Substitutions in a nanobody against a Deinococcus PqqD family protein

The target, a PqqD family protein from Deinococcus: MTLKDSWEAHPDVLVTDLGDELVLLDPRRGEMYSVTGAGSAAWRALPGDLAHLTGAVTAAYDVDAARAGEDLRTLLAELEARGLVWNCQTG

The starting nanobody, numbered sequentially along its chain: QVQLVESGGGLVQAGGSLRLSCAASGISVSDHTMAWYRQDPGKQRALVARITIGGIINYDDSVKGRFTISRDNAKNTVHLQMNSLKPEDTAVYYCNAADEKLGLSYWGQGTQVTVSS

Folding the sequences together gives this model.
């Protein structure tokens, strides 16, 4: 059995696109966040697995792919802990 | 759970002073670039002051010499000392904590500063 690791934005998160910054509002908790740089490129590429999101970051920024993947894994964990994304398993 | 709680806003006469505080929990201010932003009605938030992890400080030109940002790692707080306040400083002020490695930042709920003439 293969678990498909696909991340997606939580449907209740409201996004305001300011170009070089994405403002994320979680109305469930009244909390506001921003993602910029590599984080914004990753968010814009949702939904997708880690490889897909890492590819979007390296396509947009001149960064090492292994480093980008590691940083992105950390970012996704932080976003998930805050309820902004979730890991979507498609069977 | 990350929380940033601003305090210290209020009504003050022009020429007066206020000290804004941002109490952080769920993150360490020492590991983040900390900043104060302001928001005028109908406008996007604009940077007022920023202090990086390395202690580099930047101010908007309109507040340079009047406002001072500082970080207290032991109390996990950031402050904005606002001196020589002008009516145009009237705005909602927000604390922001940015993880620059991840490109993720957190916002407080804001504190109102009102400067009367």
């Amino acid at each position: 059995m293969t678990l498909k690791d696909s991340w997606e934005a939580h449907p209740d998160v409201l996004v305001t696109d300011l170009g070089d910054e994405l403002v994320l509002l979680d109305p469930r908790r009244g909390e506001m966040y921003s993602v910029t740089g590599a984080g914004s490129a990753a968010w814009r590429a949702l939904p997708g697995d880690l490889a897909h999101l890492t590819g979007a970051v390296t396509a947009a920024y001149d960064v090492d792919a292994a480093r980008a993947g590691e940083d992105l894994r950390t970012l996704l964990a932080e976003l998930e802990a805050r309820g902004l994304v979730w890991n979507c398993q498609t069977g | 759970q990350v929380q940033l709680v601003e305090s210290g806003g209020g009504l003050v006469q022009a020429g007066g002073s206020l000290r804004l505080s941002c109490a952080a929990s769920g993150i360490s201010v020492s590991d983040h670039t900390m900043a104060w932003y302001r928001q005028d009605p109908g406008k996007q938030r604009a940077l007022v002051a920023r202090i990086t992890i390395g202690g580099i400080i930047n101010y908007d030109d309109s507040v340079k010499g009047r406002f001072t940002i500082s970080r207290d790692n032991a109390k996990n707080t950031v402050h904005l000392q606002m001196n020589s306040l002008k009516p145009e400083d009237t705005a909602v002020y927000y604390c922001n904590a940015a993880d620059e490695k991840l490109g993720l930042s957190y916002w407080g709920q804001g504190t109102q500063v009102t400067v009367s003439s």

Nothing here is measured; every structure and outcome is a computed prediction.

1. Q: Do L102R and G103S, both in CDR3, make the binder bind the target better? A: No, predicted binding is far worse. In the starting design, Leu102 packs against the target's helical Thr74 and Leu75, and Gly103 forms a backbone hydrogen bond with target Thr36. The variant has no reliable pose, so neither substitution can be singled out.

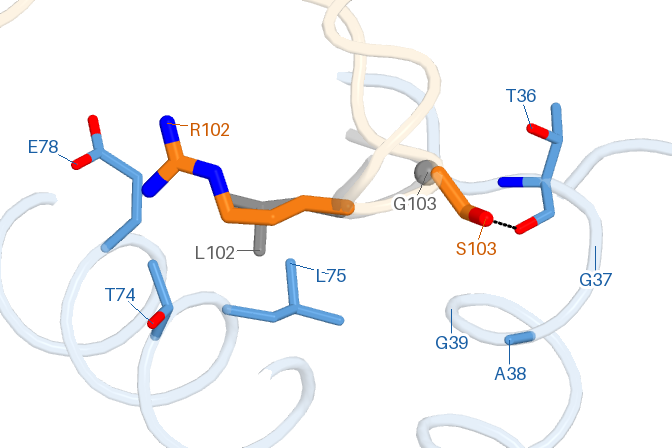
L102R and G103S near target Thr36, Thr74 and Leu75, with old side chains gray, new ones orange and target residues blue. These views use one predicted model apiece and draw its polar contacts as dashes; the text follows the consensus of the predictions, so the two can differ.

2. Q: Do K101R and G103Y in CDR3 favour binding or disfavour it? A: Neither, the prediction suggests. Lys101 forms a salt bridge with target Asp71, whereas Arg101 only grazes Asp71 and Thr74. Tyr103 keeps the backbone bond to target Thr36 and adds packing on Ala38. Loss and gain may cancel, and the starting design remains the incumbent, the best so far.

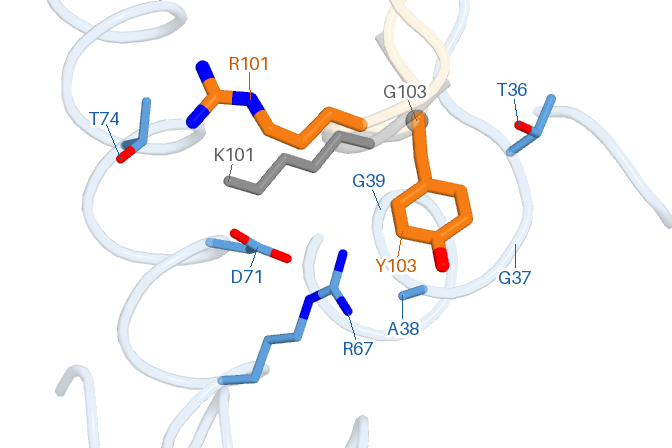
K101R and G103Y near target Thr36, Ala38 and Asp71.

3. Q: Imagine the incumbent with G103N and L104I. How would its affinity compare? A: Predicted affinity is far lower. The incumbent's Leu104, in CDR3, lies against target Leu75 and Leu79, but the variant cannot be placed with confidence. Isoleucine is similarly hydrophobic, so its branching near the backbone, or the asparagine next door, may be the trouble.

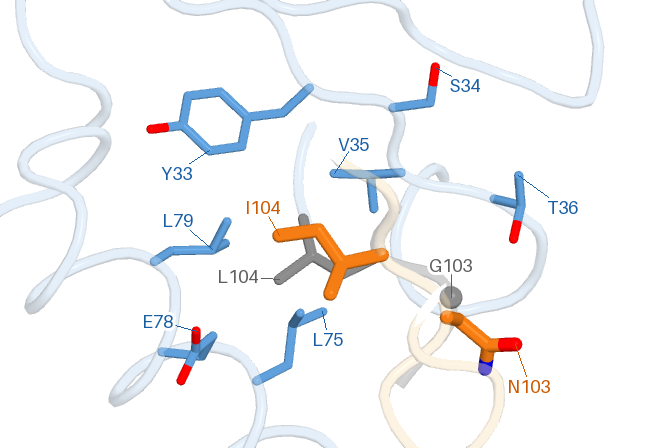
G103N and L104I near target Thr36, Leu75 and Leu79.

4. Q: Does the L102F, G103F variant weaken or strengthen association with the target? A: It greatly weakens the modelled association. No dependable pose emerges. Two adjacent rings may crowd the place where leucine and glycine meet the target's helix and Thr36.

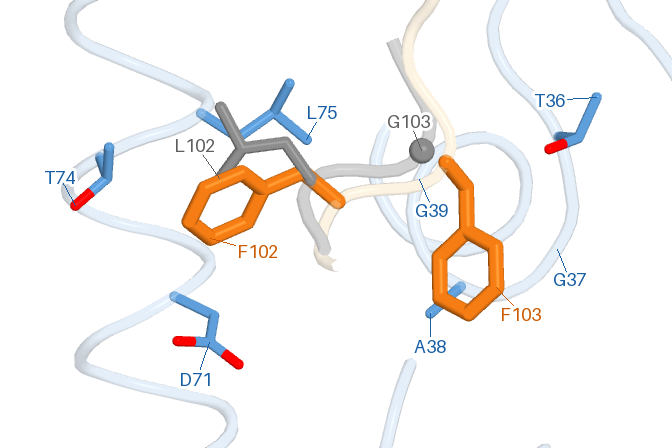
L102F and G103F near target Thr36, Thr74 and Leu75.

5. Q: Do G26R in CDR1 and L104R make the binder bind better? A: No, predicted binding falls sharply, and the pose becomes uncertain. The incumbent's Gly26 only brushes target Arg82, so an arginine there could meet a like charge. Arg104 would bring charge to the oily patch of target Leu75 and Leu79. Either could be costly.

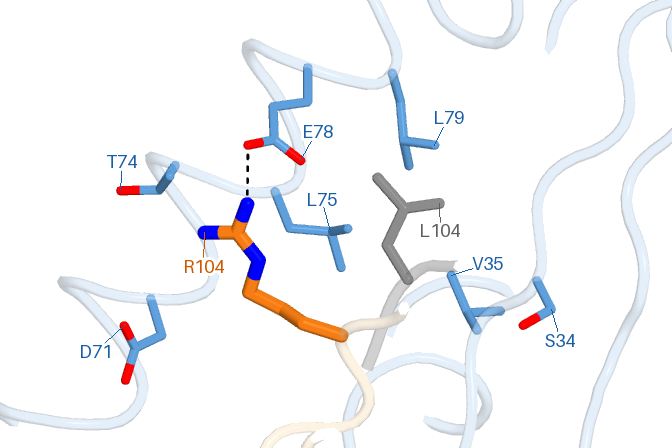
L104R near target Leu75, Glu78 and Leu79.

6. Q: Do K101R and L104F favour binding or disfavour it? A: They favour it in the prediction, and this variant becomes the incumbent. Arg101 keeps lysine's salt bridge with target Asp71. Phe104 retains leucine's contacts with target Leu75 and Leu79 and also reaches Tyr33, Glu78 and Leu84, while binder Tyr106 gains a hydrogen bond to target Glu78. The ring plausibly fills this largely hydrophobic site better, though neither substitution is tested alone.

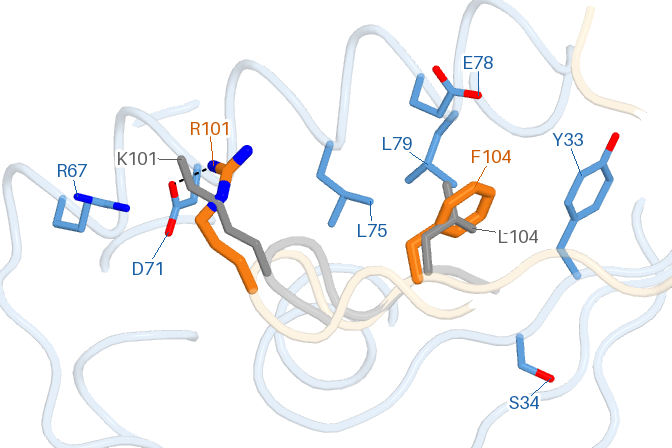
K101R and L104F near target Tyr33, Asp71, Leu75 and Leu79.

7. Q: Imagine the incumbent with F104L and S105K in CDR3. How would its affinity compare? A: Computed affinity is much lower. Leu104 keeps only target Leu75 from the ring's broad contact. Lys105 preserves serine's backbone bond to target Ser34 and adds a salt bridge with Glu21. However, binder Tyr106 loses its hydrogen bond to target Glu78, and framework Trp107 and Gln109 lose theirs to the backbone of target Met32 and Gly30. The new salt bridge apparently cannot repay these losses.

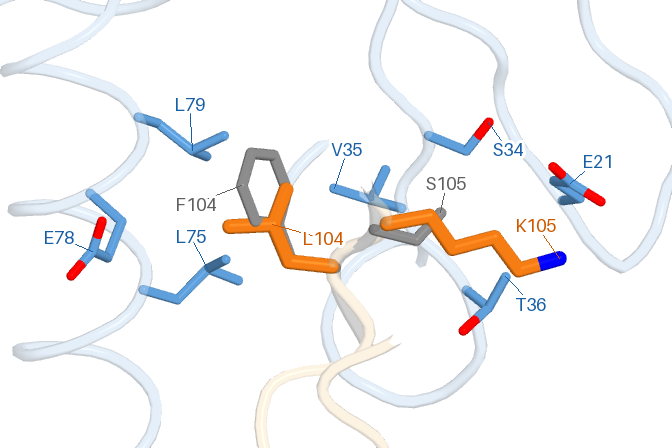
F104L and S105K near target Glu21, Ser34 and Leu75.

8. Q: Does the L102S, G103M variant weaken or strengthen the association? A: It is predicted to weaken it severely, leaving no trustworthy pose. Leu102 now rests on target Asp71, Thr74 and Leu75, a surface that small, polar serine probably covers poorly. Methionine also adds bulk beside the backbone bond to target Thr36.

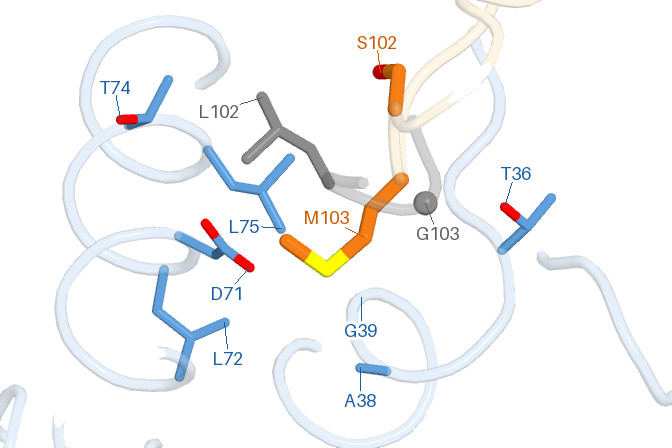
L102S and G103M near target Thr36, Asp71, Thr74 and Leu75.

9. Q: Do G103P and Y106W, both in CDR3, make the binder bind better? A: No, modelled binding is far worse, with no settled pose. Proline restricts the backbone and lacks an amide hydrogen, which could disrupt the pairing Gly103 makes with target Thr36. Tryptophan also replaces a tyrosine that packs on target Tyr33 and bonds to Glu78.

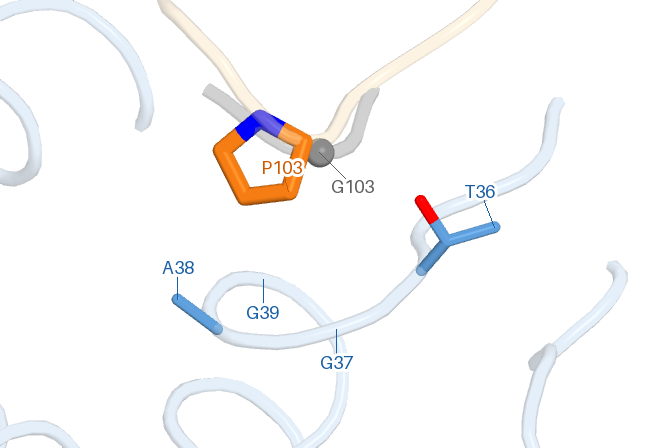
G103P near target Thr36, Gly37, Ala38 and Gly39.

10. Q: Do L102R and G103Y favour binding or disfavour it? A: They strongly disfavour predicted binding, and the pose is unreliable. Tyr103 is tolerated in round 2, albeit in a different background, so suspicion falls on arginine replacing the leucine that covers target Thr74 and Leu75.

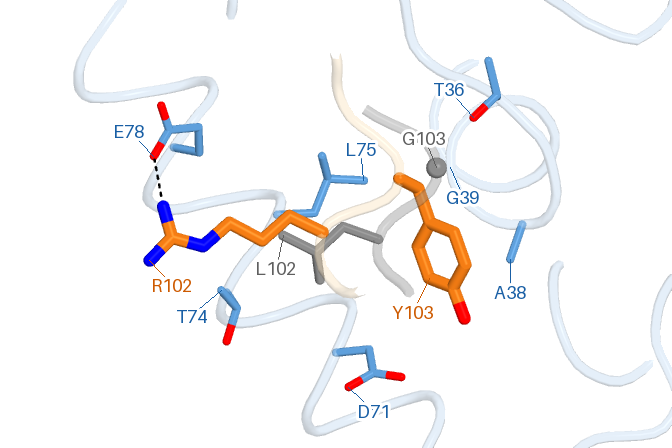
L102R and G103Y near target Thr36, Thr74 and Leu75.

11. Q: Imagine the incumbent with G103S and Y106W. How would its affinity compare? A: Expected affinity is lower. Ser103 keeps the backbone bond to target Thr36. Trp106 packs on target Tyr33 and Glu78 but lacks tyrosine's hydrogen bond to Glu78, and binder Gln1 gains contact with target Arg82. The lost bond, the larger ring or the loss of glycine's flexibility could each contribute.

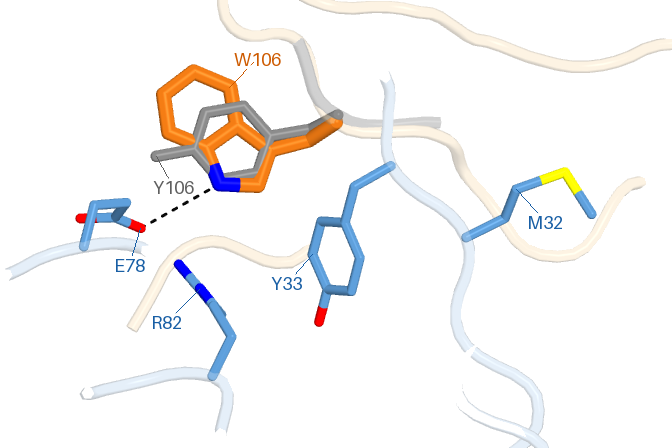
Y106W near target Tyr33, Glu78 and Arg82.

12. Q: Does the variant with S28A in CDR1 and T52D in CDR2 weaken or strengthen the association? A: It strengthens the computed association and becomes the incumbent. Neither position touches the target consistently, before or after, so the contacts do not explain the gain.

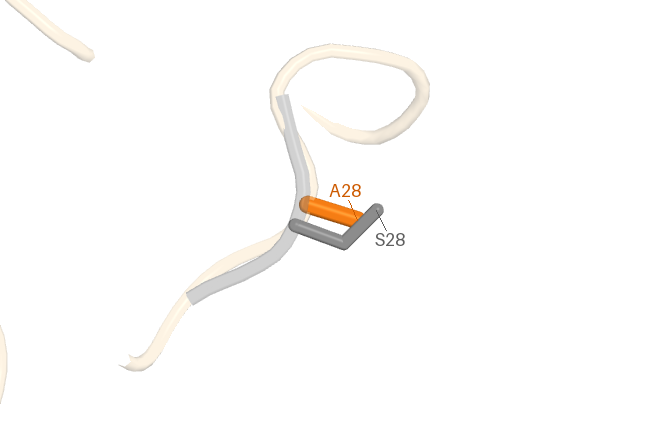
S28A, with no target residue close enough to be drawn.

13. Q: Do I57T in CDR2 and G103F make the binder bind better? A: No, predicted binding drops steeply. Neither Ile57 nor Thr57 makes lasting contact with the target. Phe103 keeps the backbone bond to target Thr36 and adds packing on Thr36, Gly37 and Ala38. The contacts offer no explanation for the drop; more contact need not mean a better design.

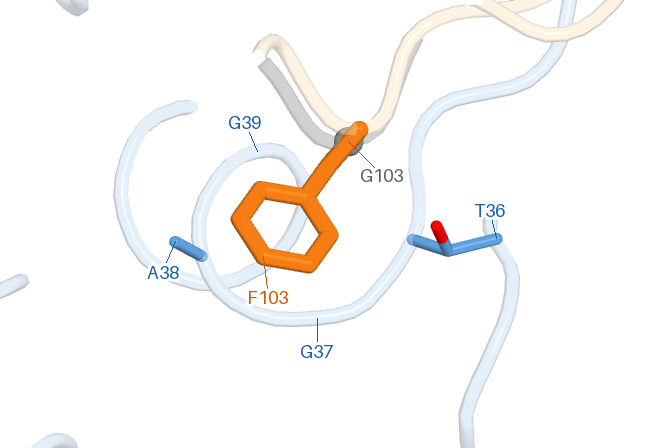
G103F near target Thr36, Gly37 and Ala38.

14. Q: Do L102R and F104L favour binding or disfavour it? A: They heavily disfavour it in the model, which finds no convincing pose. The incumbent's Leu102 contacts target Asp71 and Thr74, and its Phe104 spans target Tyr33, Val35, Leu75, Glu78, Leu79 and Leu84. Charging one hydrophobic anchor while shrinking the other probably removes too much packing.

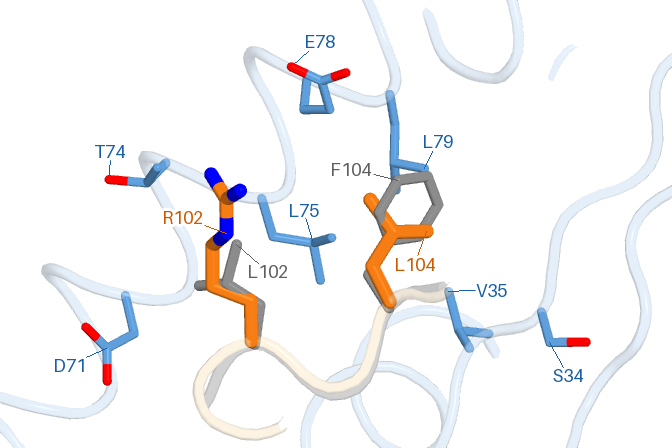
L102R and F104L near target Val35, Thr74, Leu75 and Leu79.

15. Q: Imagine the incumbent with D99N and Y106V in CDR3. How would its affinity compare? A: Predicted affinity is higher, making this the incumbent. Position 99 has no stable target contact either way. Val106 still packs on target Tyr33 but gives up tyrosine's packing and hydrogen bond with Glu78, so that bond appears dispensable. Binder Phe104 gains contact with target Arg82. The smaller valine may let the ring settle differently, or removing Asp99's charge may help indirectly.

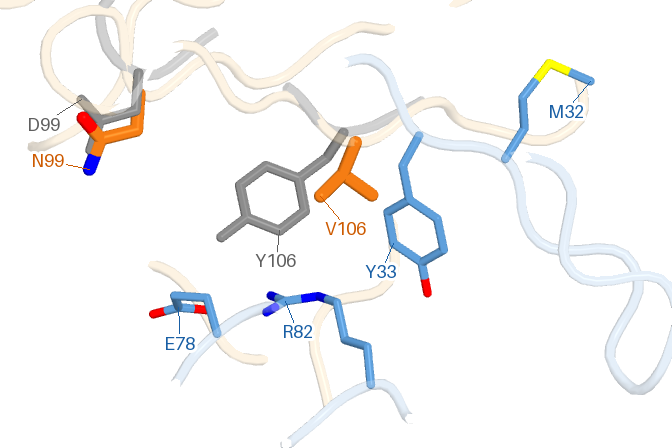
D99N and Y106V, with target Tyr33, Glu78 and Arg82.

16. Q: Does the G103L, S105P variant weaken or strengthen the association? A: It weakens the predicted association drastically, and no pose is credible. The incumbent's Gly103 and Ser105 pair backbone to backbone with target Thr36 and Ser34. Proline is poorly suited to such strand pairing, and leucine's bulk may add strain.

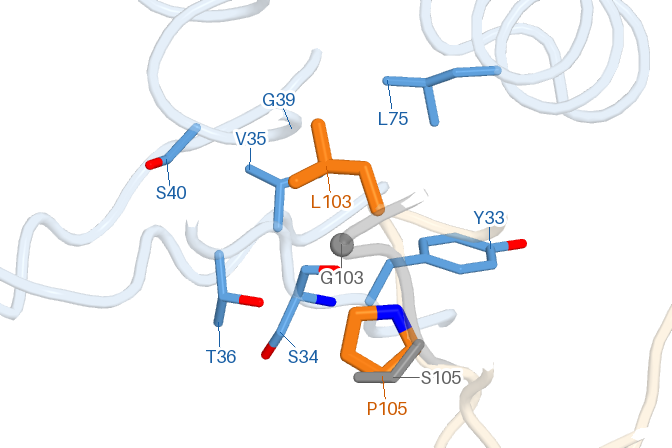
G103L and S105P laid onto the earlier design's pose, near target Ser34 and Thr36.

17. Q: Do G103F and V106Y make the binder bind better? A: No, modelled binding is worse. Phe103 keeps the backbone bond and packs on target Thr36 and Ala38. Tyr106 still contacts target Tyr33 and regains the bond to Glu78, while binder Phe104 adds target Val35 and Leu84. However, binder Val2 loses its packing on target Arg82, and Arg101 its packing on Asp71, though it also moves clear of the like-charged Arg67. The added rings may shift the loop unfavourably.

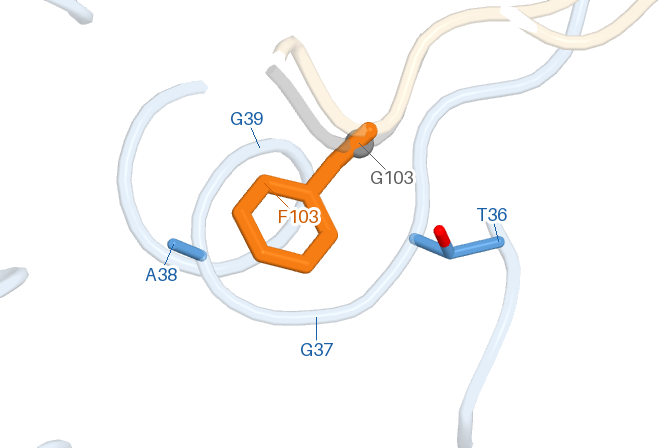
G103F near target Thr36, Gly37 and Ala38.

The best design overall comes from round 15 and carries S28A, T52D, D99N, K101R, L104F and Y106V. It has a confidently modelled interface and is predicted to bind far better than the start.

Its sequence: QVQLVESGGGLVQAGGSLRLSCAASGIAVSDHTMAWYRQDPGKQRALVARIDIGGIINYDDSVKGRFTISRDNAKNTVHLQMNSLKPEDTAVYYCNAANERLGFSVWGQGTQVTVSS

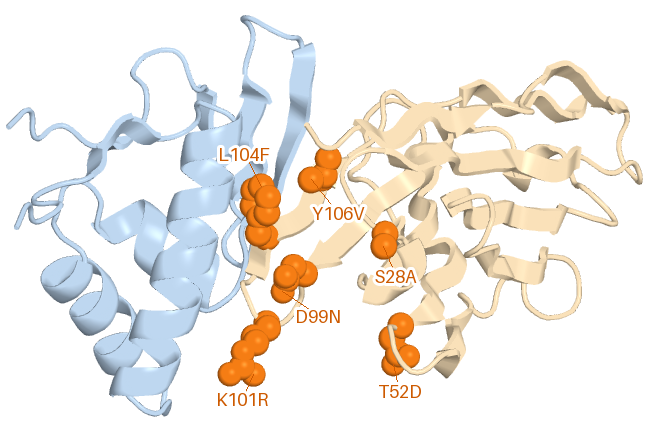
The final complex, with the target pale blue, the binder pale orange and side chains that differ from the start as orange spheres.

Against this target, the predictions favour a binder that pairs with the exposed strand edge and packs against the neighbouring helix. Binder Gly103, Ser105 and Trp107 make backbone bonds with target Thr36, Ser34 and Met32, flanked by hydrogen bonds from framework Gln1 and Gln109 to target Glu31 and Gly30. The preferred binder side chains are a positive charge at 101 for target Asp71, leucine at 102 on target Thr74 and Leu75, and phenylalanine at 104 among target Tyr33, Leu75 and Leu79. A compact valine suffices at 106, against target Tyr33. Glycine is the safest choice at 103: other residues can keep the backbone bond, but no variant carrying one improves.

Because the substitutions come in pairs, individual credit and blame remain inferences. With that caveat, the predictions argue against replacing binder Leu102, shrinking or charging position 104, putting proline at 103 or 105, and gaining a side-chain contact at the expense of the backbone pairing.